The starting design is an antibody Fv, a pair of heavy and light variable domains, modelled against a helix and the neighboring loops of its target, an EthD family reductase. All structures and binding effects here are computed rather than measured, and could be mistaken.

Target: MAKGVFLAFSNAANDQVHEEYNEWYDNVHMKEVLALPGVISARRFKLANAQIMPGDDAGGRNYLALYEVEVENWEDLARVQQQGFADGNITINTDLLQLDPMVQTMVFEEITAETRG

Starting design: VH: DVQLQESGPSLVKPSQTLSLTCSVTGDIKNIYFWSWIRKFPGNRLEYMGYVFIFGFTGYNPSLKSRISITRDTSKNQYYLDLNSVTTEDTATYYCANLAYGYWGQGTLVTVSA VL: DIVLTQSPATLSVTPGNSVSLSCRASQSVGDKLHWYQQKSHESPRLLIKAASKRMSGIPSRFSGSGSGTDFTLSINSVETEDFGMYFCQQSEELQTTFGGGTKLEIK

Here is the predicted structure of the unmutated complex.
Amino acid sequence: MAKGVFLAFSNAANDQVHEEYNEWYDNVHMKEVLALPGVISARRFKLANAQIMPGDDAGGRNYLALYEVEVENWEDLARVQQQGFADGNITINTDLLQLDPMVQTMVFEEITAETRG
Amino acid sequence: DVQLQESGPSLVKPSQTLSLTCSVTGDIKNIYFWSWIRKFPGNRLEYMGYVFIFGFTGYNPSLKSRISITRDTSKNQYYLDLNSVTTEDTATYYCANLAYGYWGQGTLVTVSA
Amino acid sequence: DIVLTQSPATLSVTPGNSVSLSCRASQSVGDKLHWYQQKSHESPRLLIKAASKRMSGIPSRFSGSGSGTDFTLSINSVETEDFGMYFCQQSEELQTTFGGGTKLEIK
């Protein structure tokens, strides 16, 4: 079993729907993803109002969903997600989720963990 | 409800590229995969491939070197390009969402010299 | 690649009689097997989803059963409007496949 994180960077479809986008994401979408095999936990973040490199804007994506994952192999994670969409177990609300720029996703394998005690 | 309409040429010469458009109307907010299927003379269906709304595609291995499926989400249009056609590509072409059973009316494409 | 084998290729029936159409998968598809009807000059019509779930608007004379590798579409008391092609389709893999079809024709 390999441990890691699945990151989804996204934004609300327009400036008027941020509240609805976040409510949908928190109460529907994140829970659907969390229910997939291999997904252990989920947290969401909003782009902070200051960045270490001034002016960084995450490519226009104001929100991050971070999922802790544990899988037999990384190809399974992609397959499980795509199948979840195909089966209707994961949904996207295209009135609320920005599609241009498209959601950006990344998967990272954990190599080191340390906690400040 | 959701409606799909295929459009494009009905006659294509061998070695050319077959290009079709699927135009979609209706409530598609929960629809994420758009597929192309063709029916040959003799009633055999062949799944050609899909495009996911995030741009990821999957193609039938027998077509993988010749097929391209793309999308324009701003127009709700989905495109099929099939390169280097032969008379064996003569078929009725459908766009579809298989999860909900939405199909276009189909368009017959004849490949003939 | 999951191969779906339908039998018989052609089924001749007198209206009012009942029939069963078979679909066999080359490997397990769980319950992710779907049935379509296609009449001449029409688009395929989804009848049964997930082996046994009849779609809205489909007459109750149509029913599906099976799981894993062996599936059956049953039509009780065939009507003249039921003649045409029937296909099974699997969605266990995103690269879906269709069966070769069964032609239901008047005897």
């Amino acid at each position: 079993m390999a441990k890691g994180v699945f990151l989804a960077f996204s934004n609300a479809a327009n400036d008027q729907v941020h509240e609805e986008y976040n409510e949908w994401y928190d109460n529907v979408h994140m829970k659907e993803v969390l229910a997939l095999p291999g997904v252990i936990s989920a947290r969401r973040f909003k782009l902070a109002n200051a960045q270490i490199m001034p002016g960084d804007d995450a490519g226009g994506r104001n929100y991050l969903a971070l999922y802790e994952v544990e899988v037999e192999n990384w190809e399974d994670l992609a397959r499980v997600q795509q199948q979840g969409f195909a089966d209707g177990n994961i949904t996207i609300n295209t009135d609320l989720l920005q599609l241009d720029p498209m959601v950006q996703t990344m998967v990272f394998e954990e190599i080191t963990a340390e906690t400040r005690g | 409800d959701v409606q799909l309409q295929e459009s494009g040429p009905s006659l294509v010469k061998p070695s050319q590229t077959l290009s079709l458009t699927c135009s979609v109307t209706g409530d598609i907010k929960n629809i994420y995969f758009w597929s192309w299927i063709r029916k040959f003379p003799g009633n055999r269906l062949e799944y050609m491939g899909y495009v996911f709304i995030f741009g990821f595609t999957g193609y039938n291995p027998s077509l993988k070197s010749r097929i391209s499926i793309t999308r324009d989400t701003s127009k709700n249009q989905y495109y099929l390009d099939l390169n280097s056609v032969t008379t064996e590509d003569t078929a009725t072409y459908y766009c579809a969402n298989l999860a909900y059973g939405y199909w276009g009316q189909g368009t017959l494409v004849t490949v003939s010299a | 690649d999951i191969v779906l084998t339908q039998s018989p290729a052609t089924l001749s029936v007198t209206p009012g009689n009942s029939v069963s159409l078979s679909c066999r998968a080359s490997q397990s598809v769980g319950d992710k097997l779907h049935w379509y009807q296609q009449k001449s000059h029409e688009s395929p019509r989804l009848l049964i989803k997930a082996a046994s779930k009849r779609m809205s608007g489909i007459p109750s004379r149509f029913s599906g059963s099976g799981s894993g590798t062996d599936f059956t579409l049953s039509i009780n008391s065939v009507e003249t409007e039921d003649f045409g092609m029937y296909f099974c389709q699997q969605s266990e893999e995103l690269q879906t496949t269709f069966g070769g079809g069964t032609k239901l024709e008047i005897k």

Residues are numbered sequentially along each chain. On the target's helix, heavy F33 rests against F85 and A86, heavy F52 meets F85, and heavy F56 and light L94 touch Q82. Light S91 makes a backbone hydrogen bond to target Q83, and light K32 forms a salt bridge with target D87. Heavy Y32 lies across target F85, T91 and I92 and hydrogen-bonds to the I92 backbone, while heavy F54 sits among the target's hydrophobic I92, L97, M102 and V103.

In silico, the first variant, Y to D at heavy position 50, should leave affinity about the same. The tyrosine only grazes target Q82 and the aspartate makes no lasting contact, so little seems to be at stake. The starting design remains the current lead.

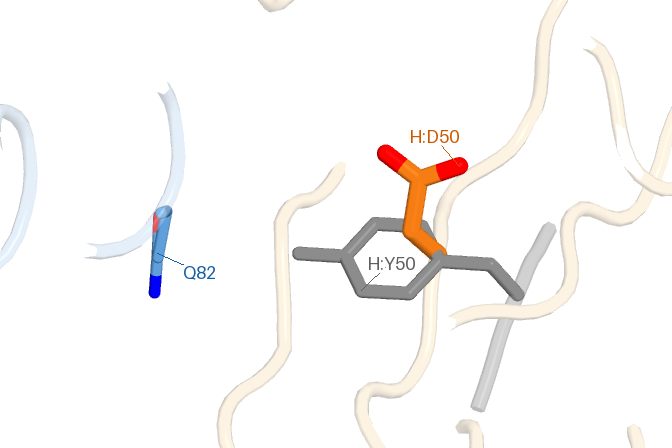
Y to D at heavy position 50 near target Q82, with the old side chain gray, the new one orange and the target blue. Only one of the repeated predictions is pictured each time, with dashes for its possible hydrogen bonds; the text follows the consensus of the predictions, so the two can differ.

Looking at F to L at heavy position 33 with F to V at heavy 56, the predicted verdict is strongly unfavorable. The rings cover target F85, A86 and Q82, and smaller side chains may cover them poorly. The variant cannot be placed reliably on the target, so that remains a guess.

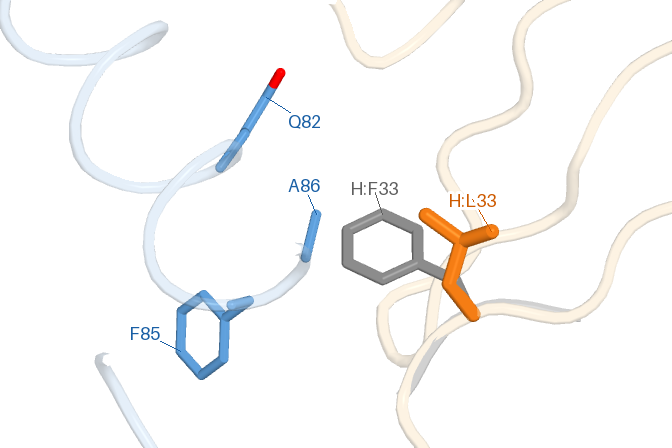
F to L at heavy position 33, with target Q82, F85 and A86.

Under F to K at heavy position 56 and L to M at light 94, modelled affinity moves sharply downward. Both original residues touch target Q82. Their replacements are more flexible, and one is charged, but there is no trustworthy structure to show what they do.

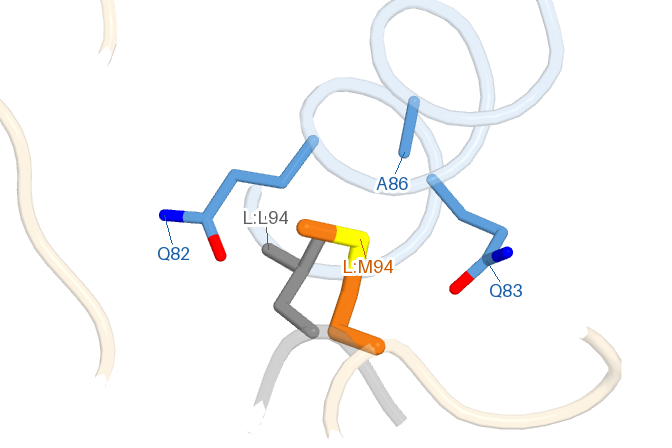
L to M at light position 94, with target Q82, Q83 and A86.

The computed outcome of F to Y at heavy position 52 with F to L at heavy 56 is a large loss. The ring facing target F85 gains a hydroxyl, which could be costly to bury, and the side chain facing Q82 shrinks. Again, the new contacts are too uncertain to read.

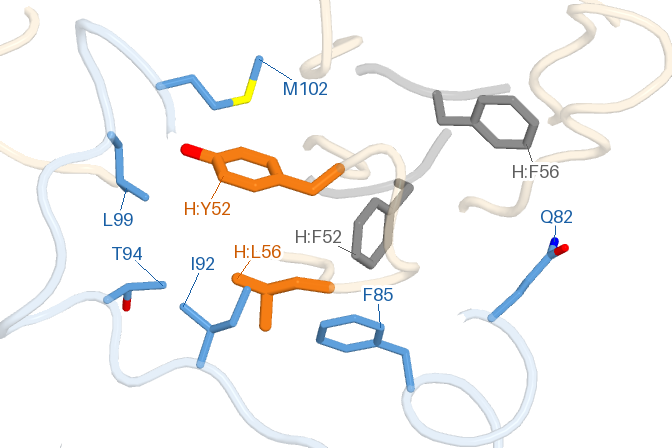
F to Y at heavy 52 and F to L at heavy 56, with target Q82, F85 and I92.

The predicted binding outcome for Y to N at heavy position 32, compared with the current lead, is a large gain. Asparagine gives up target F85 and T91 but keeps both the contact with I92 and the hydrogen bond to its backbone. Heavy K29 now meets target N93 and hydrogen-bonds with T94, including backbone to backbone. The smaller residue probably lets the two loops settle together. This variant becomes the current lead.

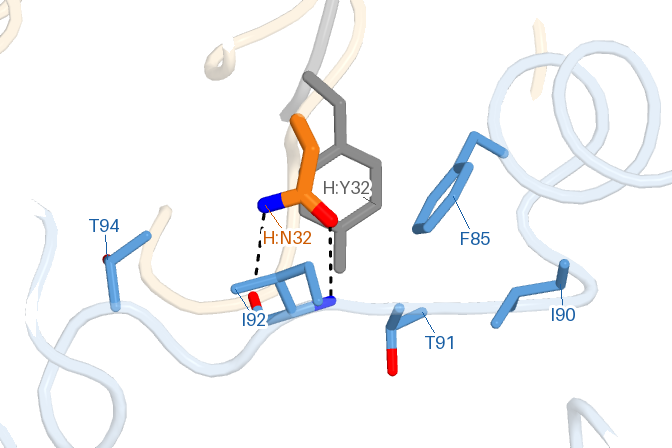
Y to N at heavy position 32, with target F85, T91, I92 and T94.

In silico, F to L at heavy positions 54 and 56, with K to R at light 32, should raise affinity. Heavy L54 keeps target I92, M102 and V103 while releasing L97 and L99. Heavy L56 reaches target Q82, which the phenylalanine no longer holds in the current lead, and light R32 preserves the salt bridge to target D87. No single mutation can take the credit, and all three carry forward.

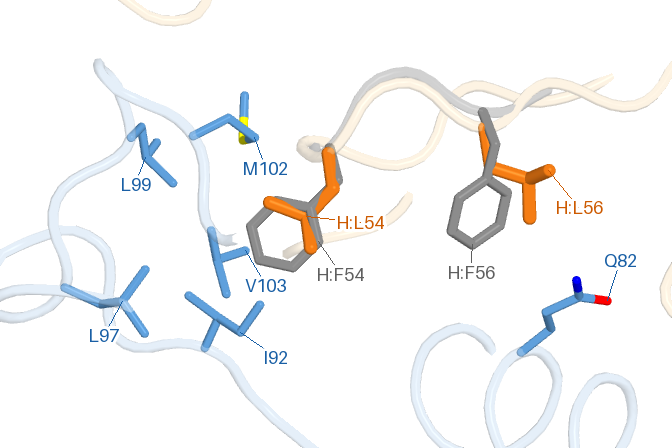
F to L at heavy positions 54 and 56, with target Q82, I92, M102 and V103.

Looking at F to Y at heavy position 33, S to T at light 91 and L to Y at light 94, the computed verdict is unfavorable. Heavy Y33 still covers target F85 and A86, but light T91 loses the hydrogen bond to Q83 and light Y94 leaves Q82 and Q83. Light K49 gains a bond to the target's D87 backbone, apparently too little to compensate.

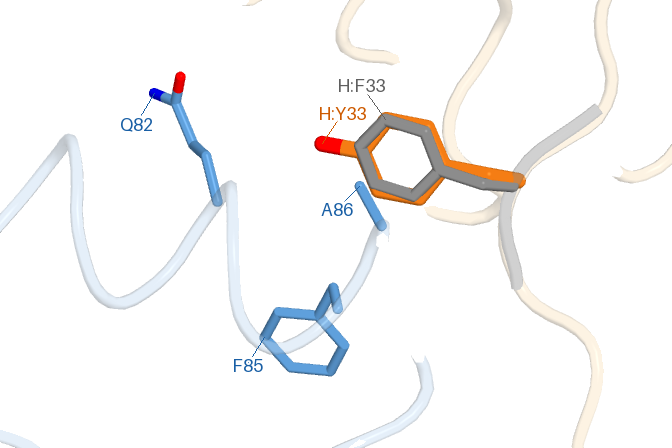
F to Y at heavy position 33, with target Q82, F85 and A86.

Under K to L at light position 49, predicted affinity hardly moves. This framework lysine only brushes target D87, and leucine makes no stable contact, suggesting that the charge contributes little. The mutation is not kept.

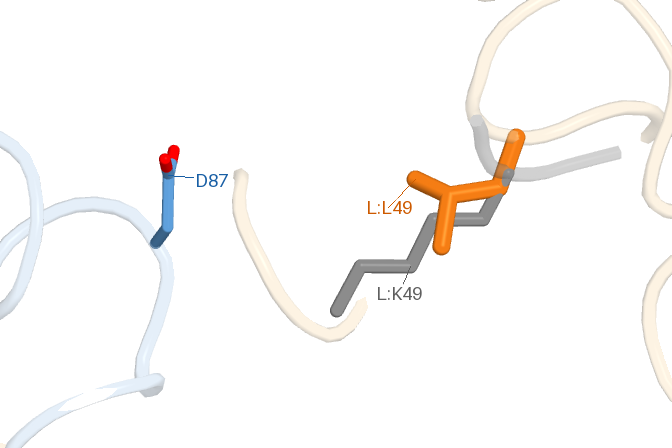
K to L at light position 49, with target D87.

The modelled outcome of F to I at heavy position 33, L to H at heavy 54 and L to G at light 94 is a large loss. Isoleucine loses target F85, the more polar histidine loses I92 and V103, and glycine has no side chain to offer Q82 and Q83. Thinner packing across the site is the likely cause.

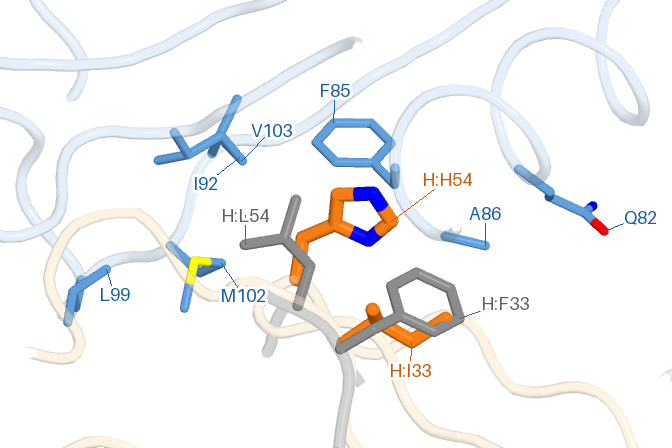
L to H at heavy 54 and F to I at heavy 33, with target F85, A86, I92, M102 and V103.

Against the current lead, the expected binding outcome for I to D at heavy position 53 is a loss. Isoleucine lies against target I92, whereas aspartate only skims T94 and M102. Because this mutation comes alone, it is good evidence that a nonpolar side chain suits this spot better than an acid.

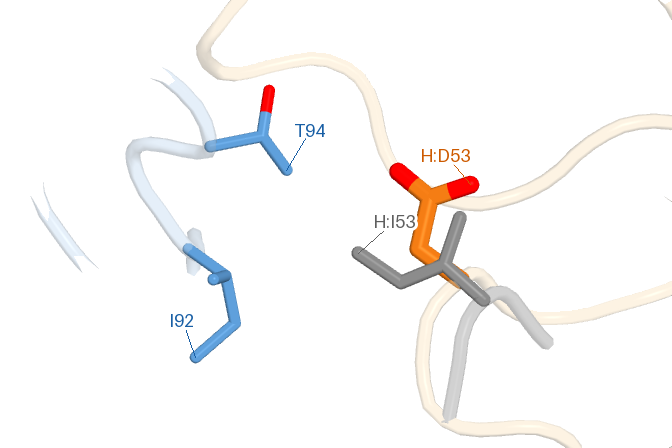
I to D at heavy position 53, with target I92 and T94.

In silico, N to Q at heavy position 32 with A to V at heavy 99 should lower affinity greatly. Glutamine, one carbon longer, bonds to the backbone of target I90 instead of I92, and valine loosens the contact alanine makes with target D87. Either may be too large for its place.

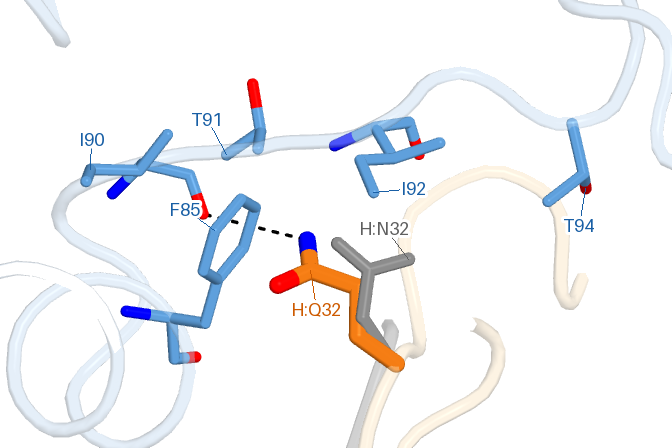
N to Q at heavy position 32, with target I90, T91 and I92.

Looking at F to W at heavy position 33 with Y to R at heavy 100, the predicted verdict is favorable. Tryptophan keeps target F85 and A86 and extends to Q82, while heavy 100 stays at the fringe near target T91. The broader ring is a plausible explanation, though it is never tested alone. Both mutations join the current lead.

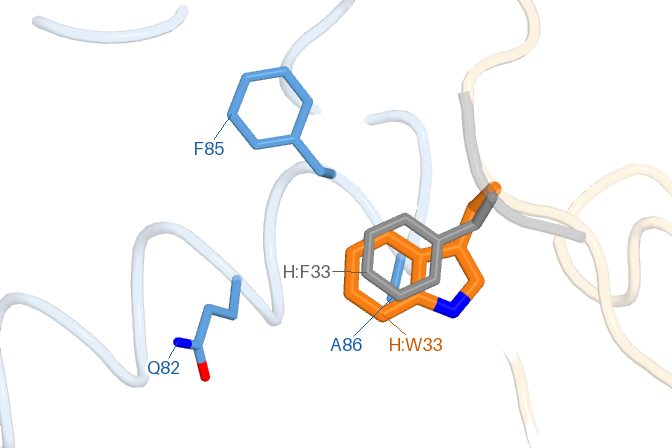
F to W at heavy position 33, with target Q82, F85 and A86.

Under F to Q at heavy position 52, L to D at heavy 56 and L to T at light 94, computed affinity moves downward. Both new heavy residues hydrogen-bond to target Q82, but heavy 52 leaves F85 and light 94 leaves Q83. Hydrogen bonds must compete with water, and these may not repay the lost packing.

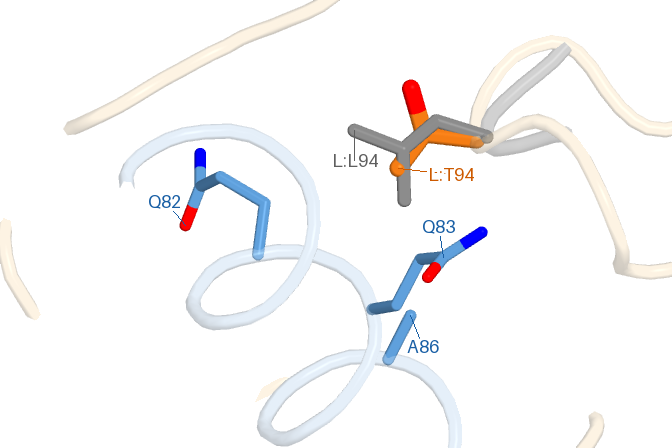
L to T at light position 94, with target Q82, Q83 and A86.

The predicted outcome of F to N at heavy position 52 with I to V at heavy 53 is a loss. Valine retains target I92 and adds L99, but asparagine trades F85 for a hydrogen bond to Q82, and heavy L54 slips off target M102 and V103. Once more, a polar bond seems a poor substitute for hydrophobic contact.

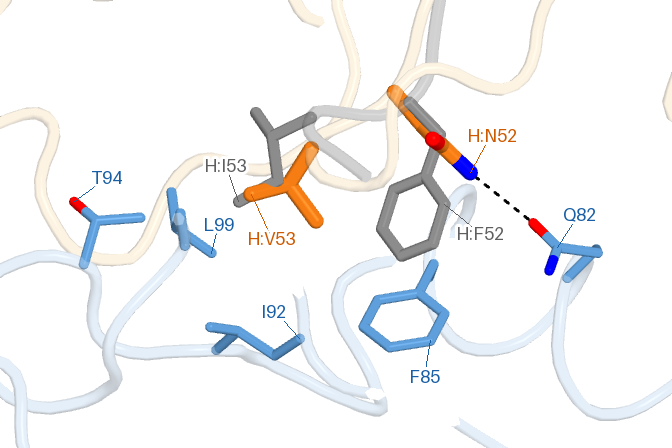
I to V at heavy 53 and F to N at heavy 52, with target Q82, F85, I92 and L99.

For N to R at heavy position 30, N to D at heavy 32 and S to E at light 91, the modelled outcome relative to the current lead is a large loss. Heavy D32 keeps the bond to target I92, but heavy R30 has little hold on target T91. Light E91 loses the bond to target Q83 and brings a negative charge close to D87, which probably repels it.

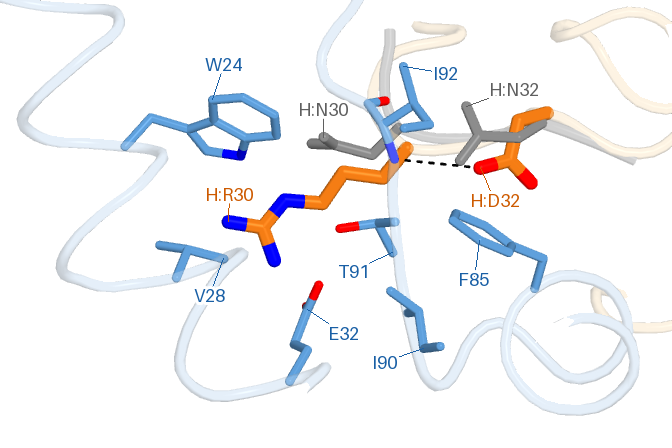
N to D at heavy 32 and N to R at heavy 30, with target I90, T91 and I92.

In silico, N to V at heavy position 30, L to F at heavy 56 and L to V at light 94 should lower affinity. All three positions keep their partners, and heavy V30 adds target N93, so the contacts do not explain this result.

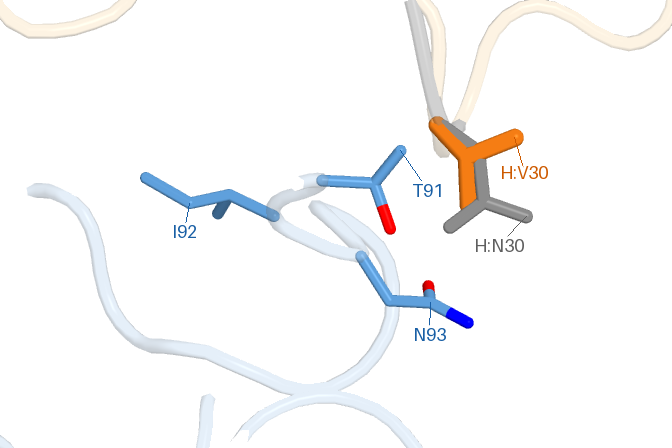
N to V at heavy position 30, with target T91, I92 and N93.

The best design overall therefore carries heavy N32, W33, L54, L56 and R100, plus light R32. Its interface is modelled with confidence, and it is predicted to bind far better than the starting design.

Final design: VH: DVQLQESGPSLVKPSQTLSLTCSVTGDIKNINWWSWIRKFPGNRLEYMGYVFILGLTGYNPSLKSRISITRDTSKNQYYLDLNSVTTEDTATYYCANLARGYWGQGTLVTVSA VL: DIVLTQSPATLSVTPGNSVSLSCRASQSVGDRLHWYQQKSHESPRLLIKAASKRMSGIPSRFSGSGSGTDFTLSINSVETEDFGMYFCQQSEELQTTFGGGTKLEIK

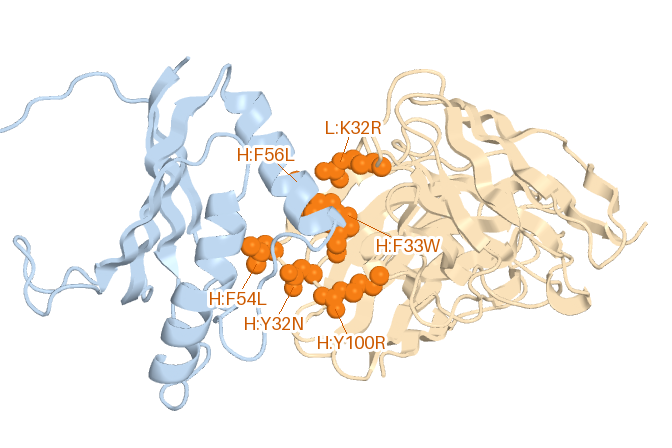
The final complex, with the target pale blue, the binder pale orange and the mutated side chains as orange spheres.

Along this target's loops, the predictions favor a compact, neutral hydrogen-bonding residue at heavy 32. Asparagine there holds the target's I92 backbone while heavy K29 pairs with target T94, and it is the only gain traced to a single mutation. Nearby, they favor nonpolar side chains at heavy 53 and 54 against target I92, M102 and V103.

On the helix, they favor tryptophan at heavy 33 and phenylalanine at heavy 52 around target F85, with leucines at heavy 56 and light 94 beside target Q82. Serine at light 91 serves target Q83, and a positive charge at light 32 matches target D87.

The cautions come mostly from combined mutations, so they are less certain. The predictions argue against shrinking heavy 33, enlarging heavy 32 or 99, trading hydrophobic contact for hydrogen bonds to target Q82, and placing an acid at heavy 53 or next to target D87.